The target is a pentapeptide repeat-containing protein from Candidatus Saccharibacteria.

Target sequence: MSASKSMDTSEMAVAIRNNDYAGYQRARYPAVTDGDEVVFHDEDFSDVDFAKFNMGFMVFINCNLDGAKHLSGQPITLEKCSAKGIDLRDTSTIINAKQSDLTGMLYDDQTVLANDTIGSTLTDCQLDEQATSFLRERGVTIDE

Starting minibinder sequence: NEYESFLKVQKKFNKVFAKAVKLLQYRKISKEKAEKMIKEAFEEGKKEVNEKQYKEFKAEYEMSIKYVEKVWKGLQ

Predicted starting complex, target first:
Amino acid sequence: MSASKSMDTSEMAVAIRNNDYAGYQRARYPAVTDGDEVVFHDEDFSDVDFAKFNMGFMVFINCNLDGAKHLSGQPITLEKCSAKGIDLRDTSTIINAKQSDLTGMLYDDQTVLANDTIGSTLTDCQLDEQATSFLRERGVTIDE
Amino acid sequence: NEYESFLKVQKKFNKVFAKAVKLLQYRKISKEKAEKMIKEAFEEGKKEVNEKQYKEFKAEYEMSIKYVEKVWKGLQ
């Protein structure tokens, strides 16, 4: 069965890890202009600084985002990801998460971390107790 | 350069888009107001992009409007 996505996300992942905006943009332009979601599978983005990249509408499945920072753009979807210590401070972003480990997540009052596509519920995520309280105060439903 | 210029336009738009969605999700504004905020940010940004960048920027705008609709439907 051929994949429904037409763009080579492995090339984009390499560009991002190498902090290579030109390579990232070359891969991103066709995907975005075709209206496709960009989906990363099984990629290692640990400790990546995303400051040079617009990551809106990107999906991460079974990826490592531990210690990543400056993730910008929205929505961004995490499914089955490790994102321990992900630094979401000082970003105006919206992250939807499912079955992901967010222990040690750094956040501020601009951070939105909910699964907006299915009714504001974080599903099967690992979260610090303080982060859980922070999100619940803001109306996020957290399913365990 | 061309990269820095376009990224600045995209980040300015994304900031307004995130704000509009946050306000809509917390029921502070209507769907129509959120769409208006996003459209106004798009109209401002498009003045600062070239023809190639416009195609990408317009596609991003269209996806953001679809996302607002999805968020709004989830609140019903």

All structures and effects on binding described here are computed predictions, not measurements.

## Trial 1

The changes are Y3→E/A18→G/Y26→S/M63→H. Binder Y3, A18 and M63 rest against target Y21, S92 and F57 respectively, while binder Y26 touches target R138 and hydrogen-bonds to its backbone. Does this set favour or disfavour binding?

Result: It strongly disfavours predicted binding, and the starting design remains the reference for comparison. No reliable pose emerges. Altering these spread-out contacts together may remove too much packing, but no single change can be blamed.

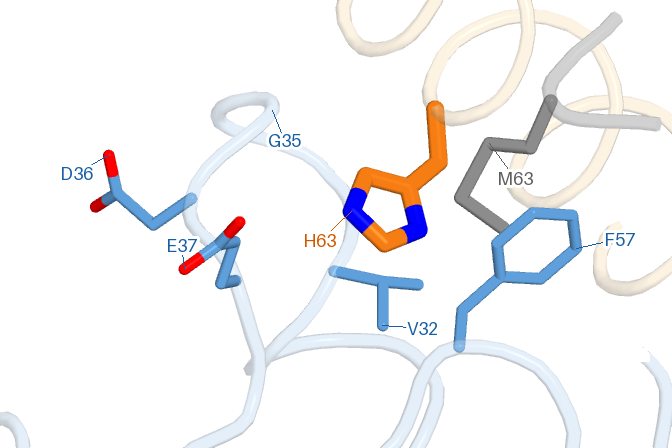
M63→H near target V32, G35, D36 and F57, with the old side chain gray, the new one orange and target residues blue. Here and below, any dashes link polar atoms that lie close in one sampled model; the text counts only contacts that most of the models share.

## Trial 2

Binder K52 lies against target Y29, and binder A59 against target V32. Is the design a worse binder than the reference after K52→R/A59→G?

Result: No, it is predicted to bind better and becomes the reference. R52 stays on target Y29, while G59 only grazes V32. Binder E60 now meets target V32, and binder M63 reaches target G35. Arginine's flat guanidinium group may suit the tyrosine ring, though neither change is tested alone.

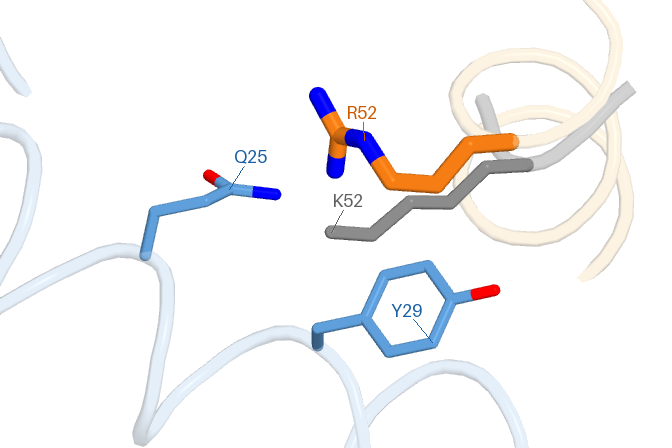
K52→R beside target Q25 and Y29.

## Trial 3

Binder R52 contacts target Y29, and binder M63 spans target V32, G35, D36 and F57. Does R52→E/M63→K damage binding?

Result: It doesn't; predicted binding is about level, and the reference stays. E52 hardly reaches target Y29, and K63 retains only F57. The binder shifts, gaining contacts along helix 1 and shedding others along helix 3, which may roughly cancel.

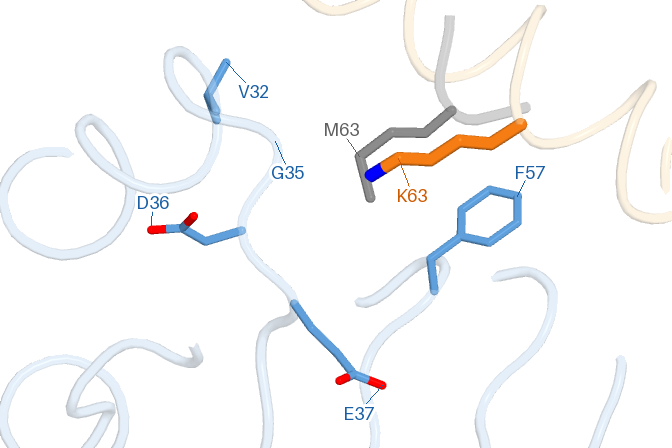
M63→K with target V32, G35, D36 and F57.

## Trial 4

Binder M63 again starts against target V32, G35, D36 and F57. Does M63→K alone cost anything in binding?

Result: Yes, much predicted binding is lost, and the change is dropped. K63 keeps only target F57. Binder E56 loses its hydrogen bond to target Q25 and its contact with Y29, and binder E60 leaves target V32. These losses may outweigh new helix 1 contacts, but trial 3 suggests that the lysine's cost depends on the surrounding sequence.

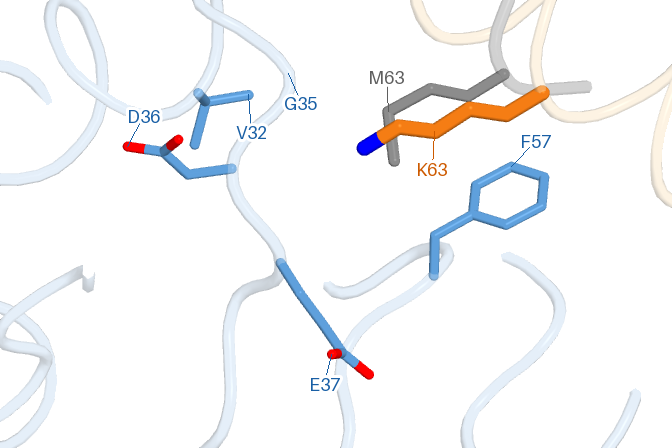
M63→K among target V32, G35, D36, E37 and F57.

## Trial 5

Binder Y3 touches target Y21, binder G45 has no lasting contact, and binder G59 grazes target V32. Binder M63 still covers target V32, G35, D36 and F57. Is binding favoured or disfavoured by Y3→H/G45→L/G59→A/M63→K?

Result: Predicted binding is favoured, and all four changes enter the reference. Binder H3, A59 and K63 lie on target Y21, V32 and F57 respectively, and binder Q25 gains a hydrogen bond to the target's L113 backbone. Binder L45 stays off the interface. Replacing glycines may steady the helices enough to accommodate K63, but the contributions cannot be separated.

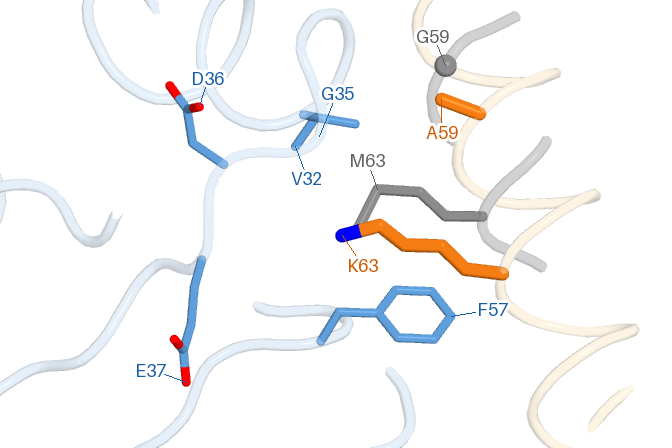
M63→K/G59→A near target V32, D36 and F57.

## Trial 6

Binder H3 touches target Y21, and binder K22 hydrogen-bonds to the target's D109 backbone and touches V112. Binder E60 forms a salt bridge with target R28 and a hydrogen bond with N54, while binder S64 brushes target F57. Does H3→D/K22→H/E60→D/S64→I make a worse binder than the reference?

Result: Yes, it is predicted to bind worse and is set aside. In a shifted pose, D3 adds a backbone hydrogen bond to target Y21, and I64 settles on target F57. However, H22 has no lasting contact, and D60 keeps only the salt bridge. The shorter reach of these last two residues may outweigh the gains.

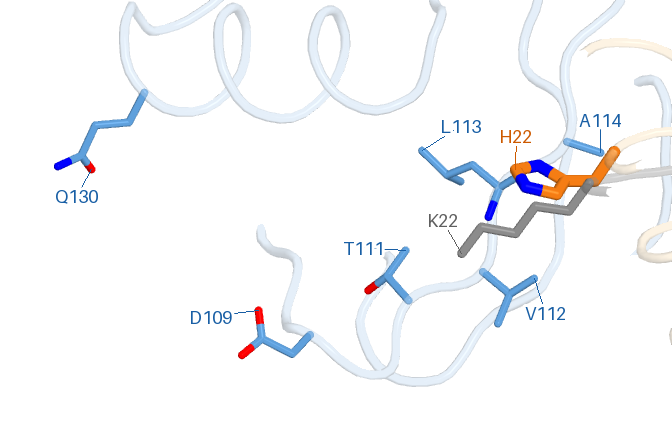
K22→H near target D109, V112 and L113.

## Trial 7

Binder R27, in a loop, sits near the like charge of target R138. Binder R52 rests on target Y29 and makes a backbone hydrogen bond to it. Is binding damaged by R27→V/R52→M?

Result: It is; predicted binding suffers badly, so the reference stands. The binder cannot be placed with confidence. Removing a charge repulsion might be expected to help, so the cost could come from losing R52 or from disturbing the loop.

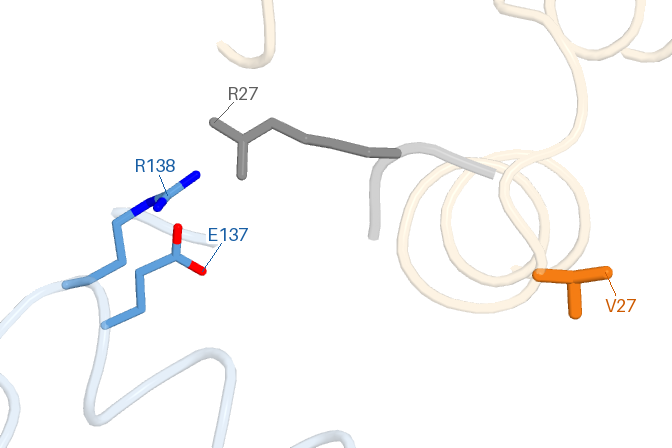
R27→V laid onto the earlier design's pose, beside target E137 and R138.

## Trial 8

Binder K15 skims target Q74, S92 and Q110. Binder K22 and Q25 hydrogen-bond to the target backbone at D109 and L113, and touch V112 and F134 respectively. Binder Y67 lies on target P75 and I94. Is there a binding cost to K15→D/K22→H/Q25→M/Y67→M?

Result: Yes, the predicted loss is large, and nothing is kept. No dependable pose is found. Lost hydrogen bonds to the target backbone and lost aromatic packing are both plausible causes.

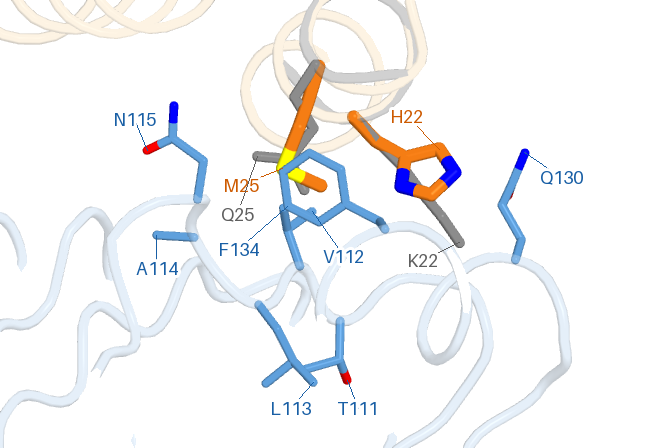
Q25→M/K22→H laid onto the earlier design's pose, near target V112, L113 and F134.

## Trial 9

Binder E2, at the start of helix 1, has no persistent contact with the target. Does E2→D favour or disfavour binding?

Result: It does neither to any clear degree in the prediction, and the reference keeps E2. D2 also stays off the target, so shortening this side chain while keeping its charge probably matters little.

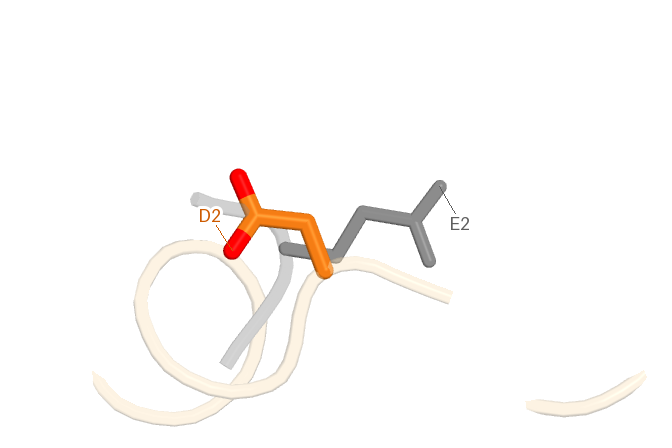
E2→D, with no target residue close enough to draw.

## Trial 10

Binder F13, in helix 1, likewise makes no lasting target contact. Does the design bind worse than the reference after F13→H?

Result: No, it is predicted to bind better, and H13 joins the reference. The histidine has no steady target partner either. Binder Y26 moves from target Q130 to R138, binder N14 loses a backbone hydrogen bond to target Q74, and binder Q25 leaves target F134. These contacts do not readily explain the gain, which may be indirect.

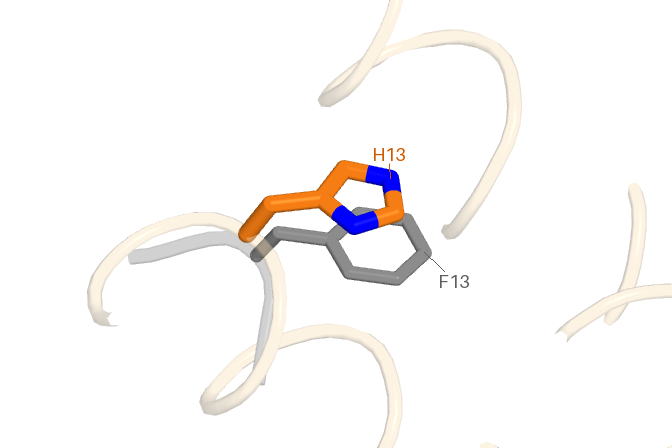
F13→H, with no target residue near enough to show.

## Trial 11

Binder Y26, at the end of helix 1, leans on target R138. Does Y26→N damage binding?

Result: It does; computed binding falls sharply, and Y26 is retained. N26 still touches target R138, so contact alone does not explain the difference. A broad aromatic ring probably offers the arginine a better surface than a small amide does.

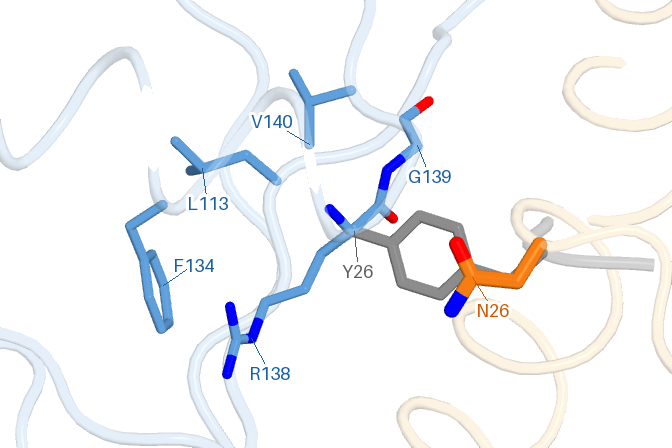
Y26→N near target F134, R138 and V140.

## Trial 12

Binder V71, late in helix 3, sits against target I118. Does V71→T cost any binding?

Result: No cost; predicted binding roughly holds, and the reference is unchanged. T71 exchanges that contact for a backbone hydrogen bond to target N115, while packing rearranges along helix 1. The polar gain may offset the hydrophobic loss.

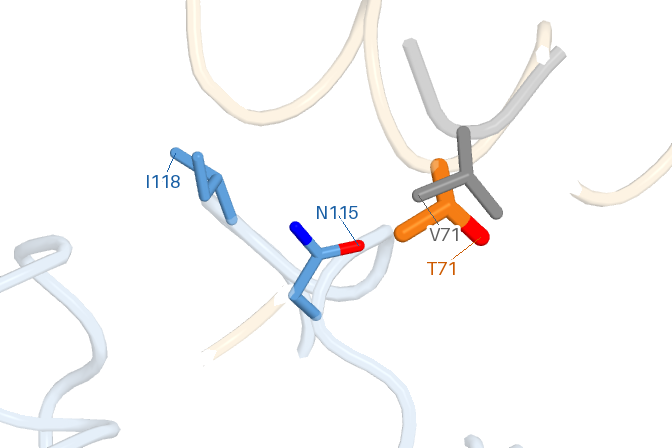
V71→T beside target N115 and I118.

## Trial 13

Binder Q10 touches target N54, binder N14 hydrogen-bonds to target Q74, and binder K70 grazes target I118. Binder E56 meets target Q25, R28 and Y29 through a hydrogen bond, a salt bridge and packing. Does Q10→N/N14→Y/E56→Q/K70→V favour or disfavour binding?

Result: It heavily disfavours modelled binding and is discarded. The pose is uncertain. Removing the charge that pairs with target R28, or crowding target Q74 with tyrosine, could contribute.

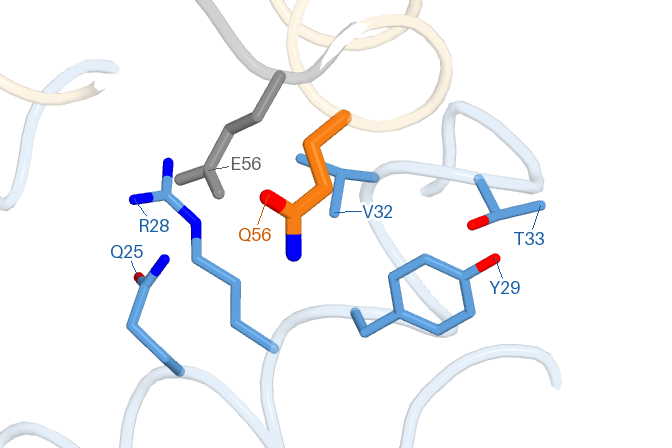
E56→Q facing target Q25, R28 and Y29.

## Trial 14

Binder K15 brushes target S92 and Q110, and binder K70 brushes target I118. Binder E56 engages target Q25, R28 and Y29, while binder Y67 rests on target P75 and I94 and hydrogen-bonds to N96. Does K15→D/E56→W/Y67→F/K70→Y leave a worse binder than the reference?

Result: Yes, it is predicted to bind far worse, so the reference stays. No trustworthy pose results. Tryptophan cannot form a salt bridge and phenylalanine lacks tyrosine's hydroxyl, so lost polar interactions are one possible explanation.

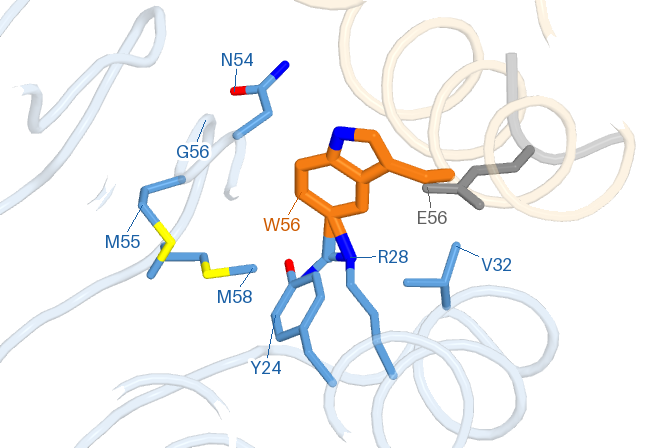
E56→W near target Y24, R28, V32 and N54.

## Trial 15

Binder N14, midway along helix 1, lies against target Q74 and hydrogen-bonds to it. Is N14→T damaging to binding?

Result: It is; predicted binding suffers, and N14 remains. T14 touches target G73 and Q74 without the hydrogen bond. Its short, branched side chain probably cannot place a polar group where asparagine does.

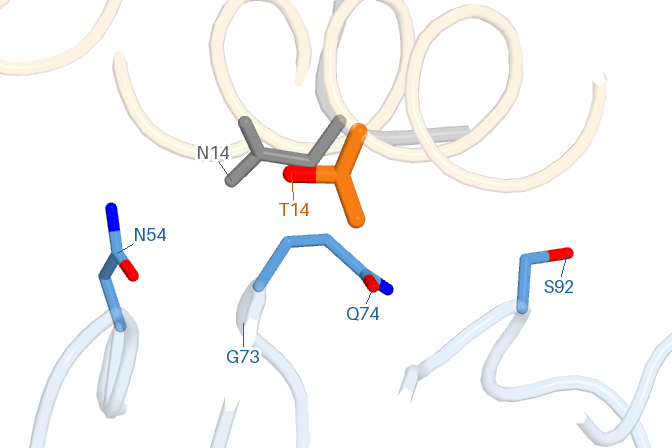
N14→T beside target N54, G73, Q74 and S92.

## Trial 16

Binder K22, in helix 1, donates a hydrogen bond to the backbone of target D109. Does K22→A cost anything in binding?

Result: Yes, a great deal of predicted binding is lost, and K22 is kept. A22 merely skims target V112, and binder L7 loses contact with target N54. Lysine's long reach and terminal amine appear important, consistent with histidine also missing this bond in trial 6.

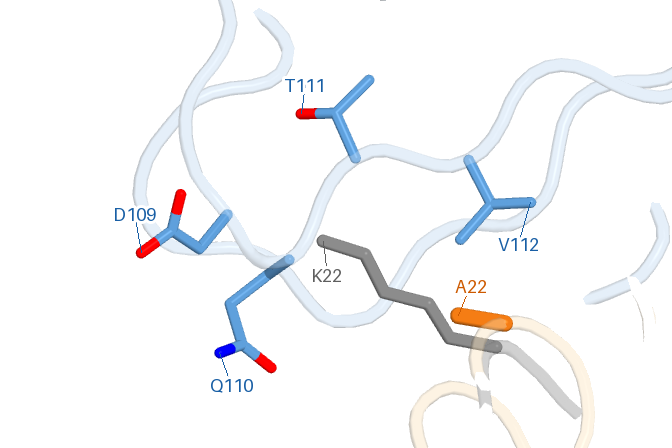
K22→A beside target D109, Q110, T111 and V112.

## Trial 17

Binder N14 hydrogen-bonds to target Q74, and binder Q25 hydrogen-bonds to the target's L113 backbone and touches N115. Binder K55 lightly meets target Y29 and T33, as binder K70 does target I118. Is binding favoured or disfavoured by N14→L/Q25→W/K55→Y/K70→V?

Result: Predicted binding is strongly disfavoured, and none of the changes carries forward. The binder has no reliable placement. Swapping hydrogen-bonding amides for hydrophobic side chains may be responsible, although no change is isolated.

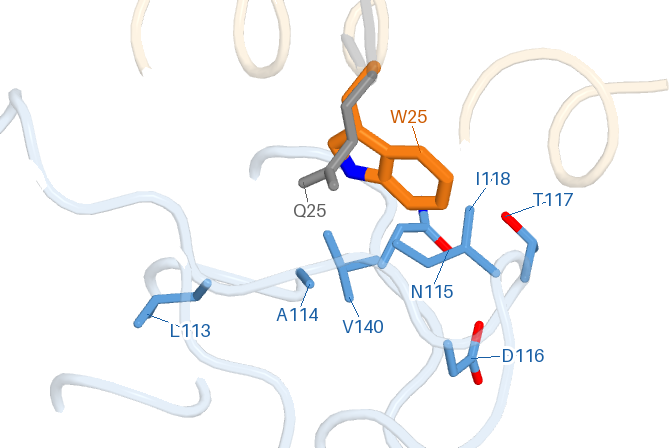
Q25→W laid onto the earlier design's pose, near target L113, N115 and I118.

## What this target wants

The best design is the reference from trial 10, which carries Y3→H/F13→H/G45→L/K52→R/M63→K. It is predicted to bind far better than the start, with a confidently modelled interface.

Final sequence: NEHESFLKVQKKHNKVFAKAVKLLQYRKISKEKAEKMIKEAFEELKKEVNERQYKEFKAEYEKSIKYVEKVWKGLQ

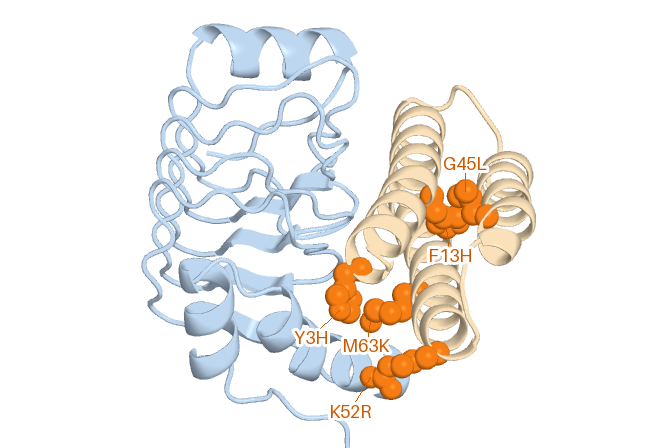
The final complex, with the target pale blue, the binder pale orange and side chains that differ from the start as orange spheres.

The predictions most clearly favour three binder residues on helix 1, each tested alone. These are the amide of N14 for target Q74, the long donor K22 for the target's D109 backbone, and the aromatic Y26 against target R138. Binder H13 is also favoured over phenylalanine, despite lying off the interface.

Evidence for the rest comes mainly from grouped changes and is less certain. It favours keeping binder Q25 as a donor to the target's L113 backbone, binder glutamates E56 and E60 around target R28, binder R52 on target Y29, and the ring and hydroxyl of binder Y67 by target P75, I94 and N96.

The predictions argue against the smaller side chains tried at binder positions 14, 22 and 26, and against stripping several polar contacts at once. Lysine at binder position 63, facing target F57, needs care: it appears in the best design, yet is predicted to be very costly when introduced alone.